# Interface chemistry of a nanobody designed against a Phytophthora START domain-containing protein

The target was a START domain-containing protein from Phytophthora, possibly a single domain of it.

Target sequence: MGPSNDEDWPLPQLLAVGTLEGTLEDVMYGIHTPTAAHVMAKAIVSDDEVVDAQVLQELRGPTIAHPFRFLGLKWLVKSHPPAMGAVVLPRDIVYMEHVGIKSRPDGSKLGHFLIHSVSLSQYPELRRELGLVRARVSSCVLLQQRQGDPSQVDVFMTGRVAAQGRVLDSLALLSTANGLTYF

Starting nanobody, numbered sequentially along the chain: DVQLVESGGGLVQPGGSLRLSCAYSGSDDPIIGADWYRQAPGKERELVAGILFSPDPEADSTNYADSVKGRFTISRDSAKNTVYLQMNSLKPEDTAVYYCNALELDEYGSKTYWGQGTQVTVSS

A model of the two together, with the target as the first chain:
Amino acid sequence: MGPSNDEDWPLPQLLAVGTLEGTLEDVMYGIHTPTAAHVMAKAIVSDDEVVDAQVLQELRGPTIAHPFRFLGLKWLVKSHPPAMGAVVLPRDIVYMEHVGIKSRPDGSKLGHFLIHSVSLSQYPELRRELGLVRARVSSCVLLQQRQGDPSQVDVFMTGRVAAQGRVLDSLALLSTANGLTYF
Amino acid sequence: DVQLVESGGGLVQPGGSLRLSCAYSGSDDPIIGADWYRQAPGKERELVAGILFSPDPEADSTNYADSVKGRFTISRDSAKNTVYLQMNSLKPEDTAVYYCNALELDEYGSKTYWGQGTQVTVSS
Repeated sequence: MGPSNDEDWPLPQLLAVGTLEGTLEDVMYGIHTPTAAHVMAKAIVSDDEVVDAQVLQELRGPTIAHPFRFLGLKWLVKSHPPAMGAVVLPRDIVYMEHVGIKSRPDGSKLGHFLIHSVSLSQYPELRRELGLVRARVSSCVLLQQRQGDPSQVDVFMTGRVAAQGRVLDSLALLSTANGLTYF
Repeated sequence: DVQLVESGGGLVQPGGSLRLSCAYSGSDDPIIGADWYRQAPGKERELVAGILFSPDPEADSTNYADSVKGRFTISRDSAKNTVYLQMNSLKPEDTAVYYCNALELDEYGSKTYWGQGTQVTVSS
């Protein structure tokens, strides 16, 4: 198989492990953003720097049997506060998002929240037109109810961010870590 | 593996029409869209038209290069796993090898696949 158009990224992979209070379903309810309004509401509550969002296309949505299911394409704009006297241009991302709960062969449930940047000819980079820097993101969050503890959810997450502007690597890593810790 | 077969190219006079086809097969995951590119001799490959599939085919999202708007139409037939490029009012400037590029989306990311190309020649 030849390489995909999604080439290797220049930034190191971030890894985070932790726990969240609640049931797996509680956490999945907080993650689930099937509409632009949900994205913006979550951003306000979590003090995330999201300033615009769109669901570009929903490929699979929630059902009665799978209430947290989402597979689709999204667009998101984040602003950044100035860093040590530098103006940082806002970033946009065009990405696939895959959210849901899978049943494992042993009967346990695994929550997942995956983001991966995609290139779509319909949504080109608009740096010169709008002052937006196209970032590329890959993030995988796995969630599982802690065995023997119905009040704790174990979280494993990894992610990478690449931005082609003049964002310093440390700012890109900080922005990625901040995004990964807000479920 | 995904295979793409372009067809429908050929020689046509200015003002004529051609329809290109891009048939895709062998995908384990959904093909969710396709683009047509073209490359004239000595030039860079350029986007001509793109289509992003919707679960409702009437809601497909399309886009076109400025040079072909109003003359070219991209469409698909999901039953045949085929994307089409209808090219009307052809000009000598449309002479190029036309390539189909299909986008496959799985649960972890995306991949694109290229066909081998089909020659379109517009001349008297």

All structures and binding outcomes described here were computed predictions, and none was measured experimentally.

## The polar contacts at target K102 and S121

The first step combined the binder edits F53→Y and E107→A. F53, in CDR2, grazed target Q57, while E107, in CDR3, lay against target H98 and formed a salt bridge with K102. Following these edits, the predicted complex was about equally stable, and the starting design was retained. Y53 still grazed Q57, and A107 only brushed target M96, H98 and L114, suggesting that the salt bridge contributed little.

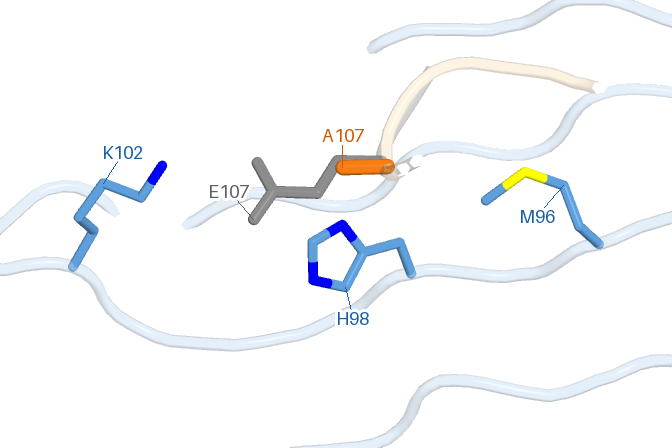
E107→A near target M96, H98 and K102, with the old side chain gray, the new one orange and target residues blue. The close-ups each come from a single predicted structure, whose polar contacts are dashed; some don't hold up in repeat predictions, and the text doesn't count them.

The next step paired D35→S in CDR1 with Y108→R in CDR3. D35 hydrogen-bonded to target S121, and Y108 rested on target L114. Here the edits sharply lowered predicted binding. The model could not place the variant reliably. Serine may have been too short to reach S121, or charged arginine ill-suited to the leucine.

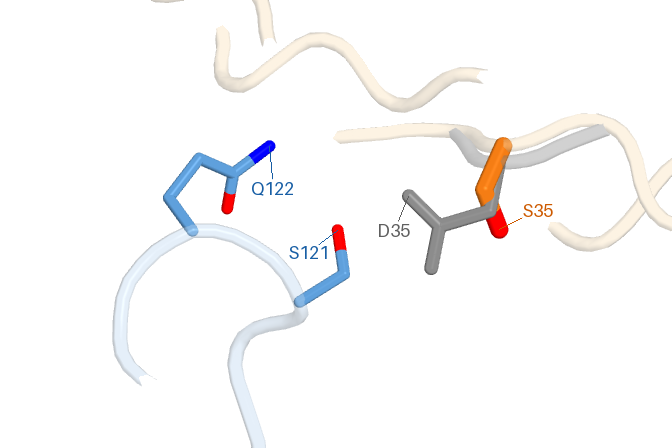
D35→S, overlaid on the earlier pose, beside target S121 and Q122.

G50→Y replaced a CDR2 glycine that lightly touched target S121 and Q122. In this mutant, predicted binding was greatly diminished. No dependable pose emerged, plausibly because a bulky ring could not fit so close to this target loop.

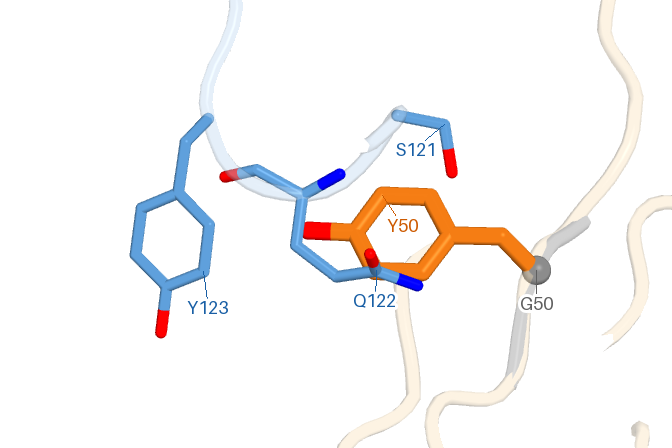
G50→Y, overlaid on the earlier pose, beside target S121, Q122 and Y123.

## The target's strands and N-terminus

S110→P altered a CDR3 serine that skimmed target H116, S117 and V118. Its predicted effect on binding was a large improvement, and the variant became the best design so far. P110 packed against H116 and V118. Binder L103 also gained contact with V118, and binder L105 with target L59 and L73, although binder L52 left target Q57. Proline probably supplied a nonpolar surface while stiffening the loop in a shape that seated the nearby leucines.

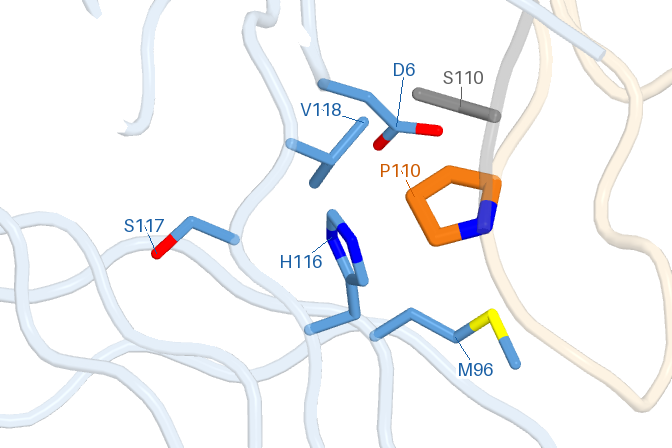
S110→P with target M96, H116, S117 and V118.

L52→K and L105→Y were then tried together. Binder L52 lay against target L73, L120 and Q122, and L105 against target L59, L73 and M96. The variant was predicted to be a far worse binder than the best design so far. Its placement was uncertain, but a charge or a larger, hydroxyl-bearing ring could each have disrupted this mostly hydrophobic packing.

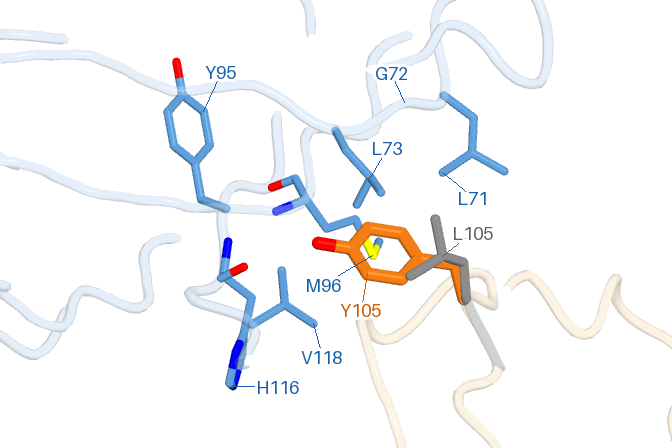
L105→Y, overlaid on the earlier pose, near target L71, L73, M96 and V118.

D56→G in CDR2 and T112→N in CDR3 changed two residues without persistent target contacts. With these edits, the binder ranked above the best design so far in predicted binding, and both were carried forward. G56 still made no steady contact, whereas N112 and framework Y37 met target P3. The backbone of binder G50 gained a hydrogen bond to target Q122, and binder L52 regained target Q57. Either the N-terminal contacts or a more flexible CDR2 could have been responsible.

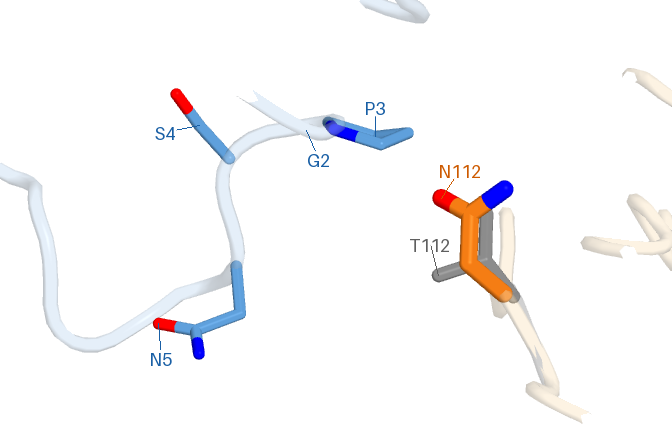
T112→N beside target G2, P3, S4 and N5.

The following step introduced I32→V in CDR1 and D106→Y in CDR3. I32 contacted target L59 and L73, while D106 scarcely reached target M96. After these edits the modelled complex was more stable, and both were kept. V32 retained only L59, and Y106 remained marginal. Binder P110 gained target M96, but binder L52 lost target L73 and L120, and binder L103 lost its packing against target V118. These contacts did not readily explain the gain.

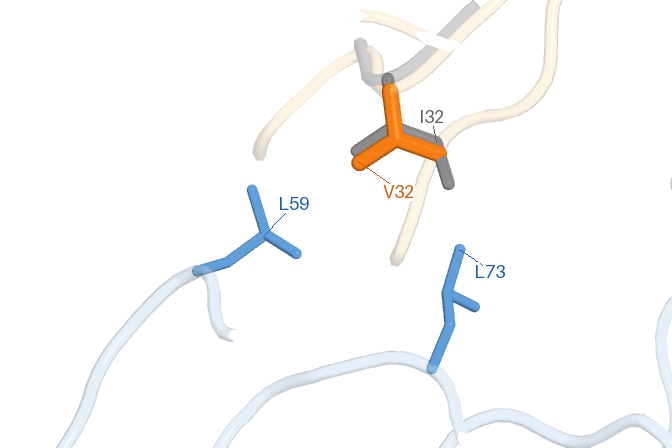
I32→V with target L59 and L73.

L105→F was combined with G109→D in CDR3. L105 now sat among target L59, L71, L73 and M96, and G109 brushed target M96 and L114. Here the edits lowered computed binding severely. No reliable pose was found. The phenyl ring may have overfilled the leucine's site, or aspartate may have strained the loop and brought charge beside nonpolar residues.

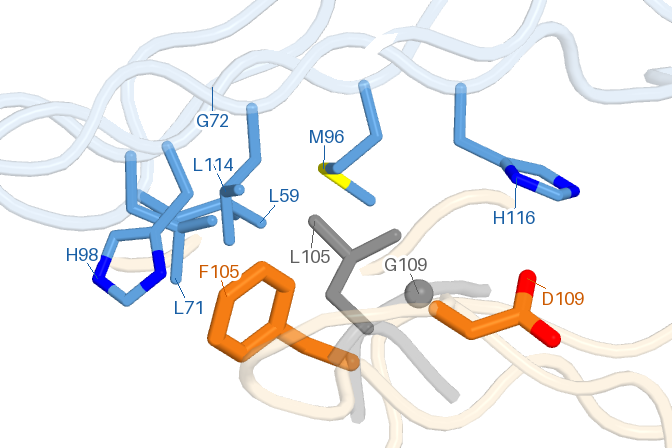
L105→F and G109→D with target L59, L71, M96 and L114.

A34→V was accompanied by the reversion N112→T. A34, in CDR1, had no lasting target contact, whereas N112 touched target P3 and made a backbone hydrogen bond with N5. Predicted binding was preserved in this mutant, which was not adopted. Neither new residue engaged the target steadily. Binder Y37 and W114 lost N-terminal contacts, while binder L52 and L103 recovered target L120 and V118, respectively. The N-terminal contacts thus seemed exchangeable, which cautioned against crediting N112 alone for the earlier gain.

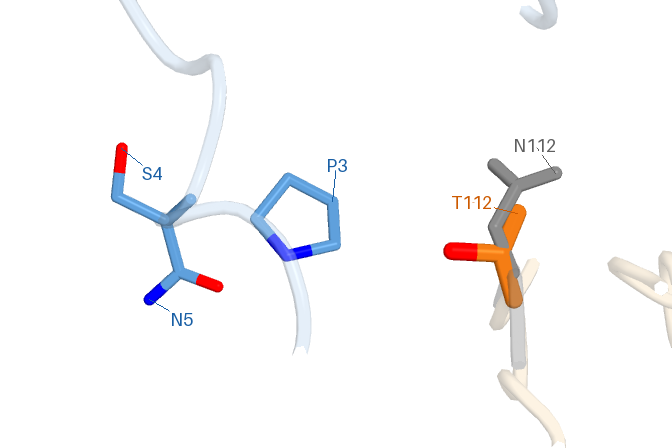
N112→T beside target P3, S4 and N5.

## CDR2 and its surroundings at target Q57 and Q122

D35→E lengthened the binder residue that hydrogen-bonded to target S121, and S54→F enlarged one that grazed target Q57. Judged against the best design so far, their effect was a large reduction in predicted binding. The complex could not be modelled with confidence. Both edits at position 35 had now accompanied large losses, consistent with a need for aspartate's exact reach, although neither was isolated and F54 could have crowded Q57.

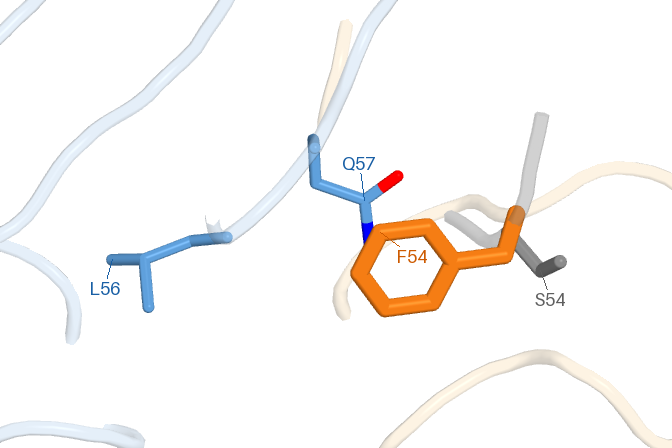
S54→F, overlaid on the earlier pose, near target L56 and Q57.

L105→Y was tried again, this time with L52→R. Binder L52 rested on target Q57 and Q122, and L105 on target L59, L71, L73 and M96. The variant was expected to be a much worse binder than the best design so far. It also lacked a trustworthy pose. Because this step again joined a positive charge at 52 to tyrosine at 105, their effects remained inseparable.

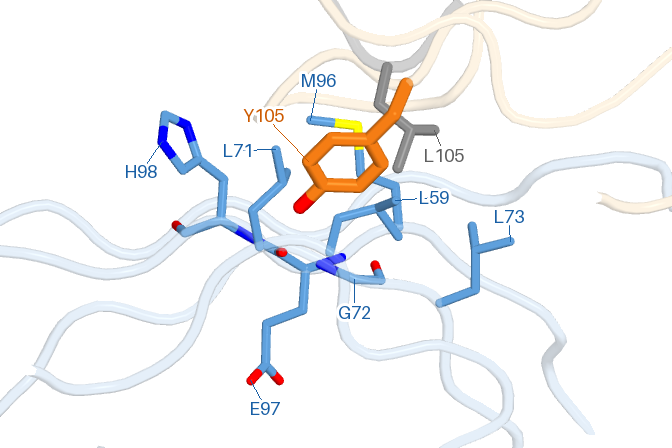
L105→Y, overlaid on the earlier pose, among target L59, L71, L73 and M96.

I51→H and K111→S changed binder residues in faint contact with target Q122 and N5, respectively. With these edits, the binder was predicted to rank below the best design so far. H51 still skimmed Q122, and S111 had no regular partner. The backbone hydrogen bond from binder G50 to Q122 disappeared, as did the contacts of binder Y37 with target G2 and P3. Histidine may have disturbed the adjacent backbone, though the lysine's removal could also have mattered.

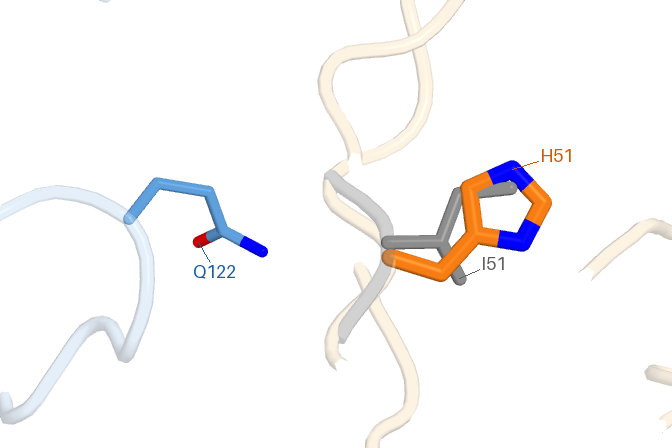
I51→H beside target Q122.

## The charged residues at target K102 and R60

E107→H replaced the binder glutamate that formed a salt bridge with target K102 and a backbone hydrogen bond with target H98. Here the edit kept predicted binding steady and was not taken forward. H107 retained the backbone bond without the salt bridge. Together with the alanine variant, this implied that the position did not require a negative charge.

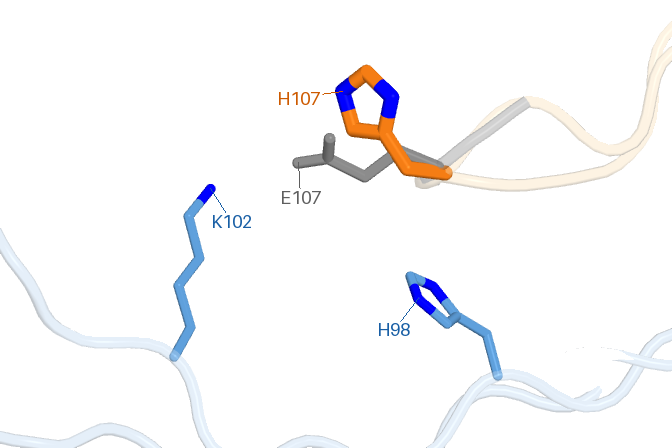
E107→H with target H98 and K102.

P30→D in CDR1 was paired with N101→Q in CDR3. P30 leaned on target L71, and N101 just reached target P3. The mutant's computed binding was preserved, leaving the best design so far unchanged. D30 contacted target L59 and formed a salt bridge with R60, while Q101 had no stable contact. Binder V32 replaced L52 against target Q57, and binder Y37 left the target's N-terminus. The new salt bridge was perhaps weak, or offset by these losses.

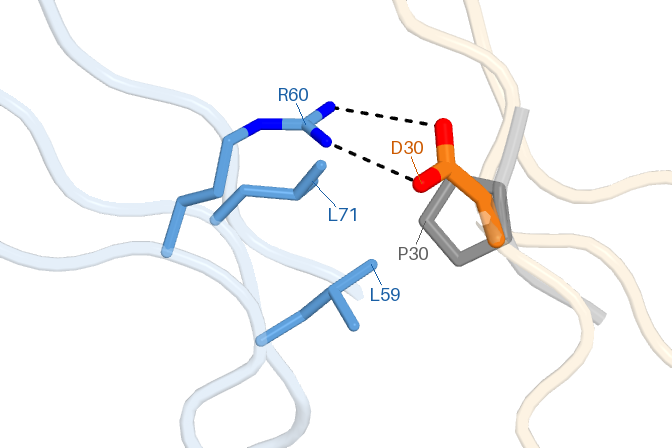
P30→D with target L59, R60 and L71.

## The aliphatic contacts near target L59 and L120

V32→I and L52→I placed isoleucine at two binder positions. V32 had touched target L59, and L52 target Q57 and Q122. The effect on modelled binding was a steep reduction. I32 kept L59, but I52 lay against target L120, Q122 and Y123, away from Q57, and binder N112 lost target P3 and N5. Since earlier designs had accommodated I32, branching close to the backbone at position 52 was the likelier cause, though it was not tested alone.

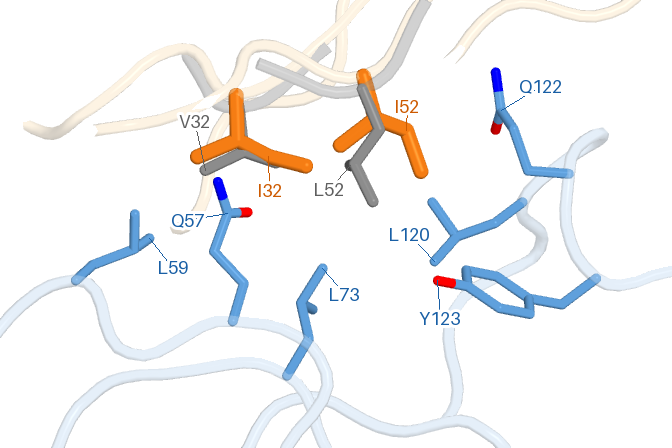
L52→I and V32→I with target Q57, L59, L120, Q122 and Y123.

L52→Q was combined with L103→V. Binder L52 bridged target Q57 and Q122, while L103 lightly touched target V118 and L120. The variant was predicted to be a far poorer binder than the best design so far. No convincing pose was obtained. Added polarity at 52 or a shorter side chain at 103 may have weakened nonpolar packing.

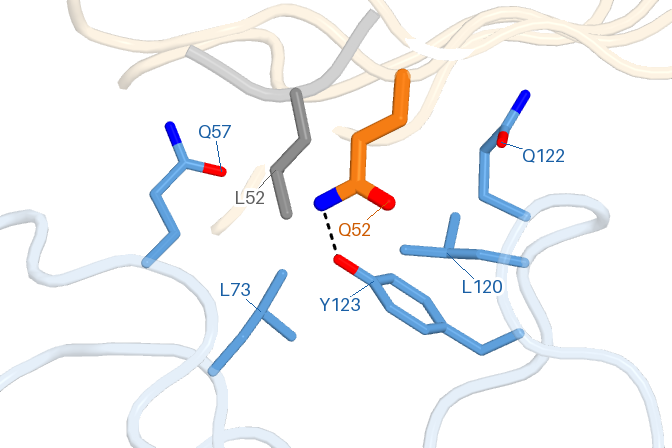
L52→Q with target Q57, L73, L120, Q122 and Y123.

## The interface as a whole

The best design overall carried I32→V, D56→G, D106→Y, S110→P and T112→N. It was predicted to bind far better than the starting nanobody, and its interface was modelled with confidence.

Final sequence: DVQLVESGGGLVQPGGSLRLSCAYSGSDDPIVGADWYRQAPGKERELVAGILFSPGPEADSTNYADSVKGRFTISRDSAKNTVYLQMNSLKPEDTAVYYCNALELYEYGPKNYWGQGTQVTVSS

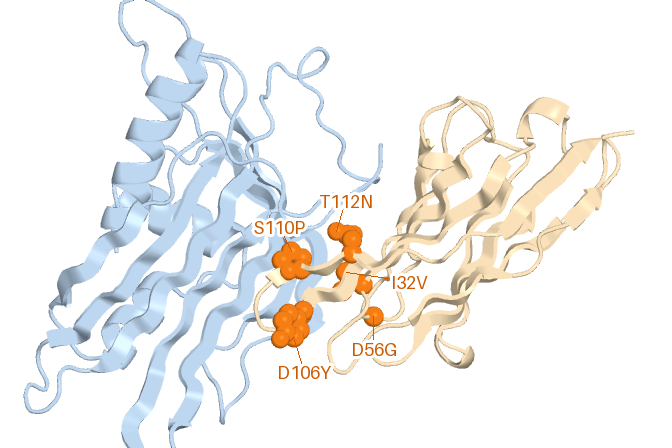
The final complex, with the target pale blue, the binder pale orange and side chains that differ from the start as orange spheres.

The predictions favored compact nonpolar side chains against the target's strands. Binder P110, on target M96, H116 and V118, gave the only gain traceable to a single edit. Leucine was retained at binder 105, among target L59, L71, L73 and M96, and at binder 52, between target Q57 and Q122, while binder V32 covered L59.

At the target's S121–Q122 loop, the favored arrangement was glycine at binder 50, with hydrogen bonds from binder D35 and the unedited framework N63. Binder Y37, N112 and W114 met the target's N-terminus, but these contacts appeared at least partly replaceable, and salt bridges to target K102 or R60 brought no evident advantage.

The predictions argued against bulk at binder position 50. They also disfavored aromatic rings at 105, positively charged, polar or β-branched residues at 52, and a shorter or longer side chain at 35, although each of these inferences rested on paired edits.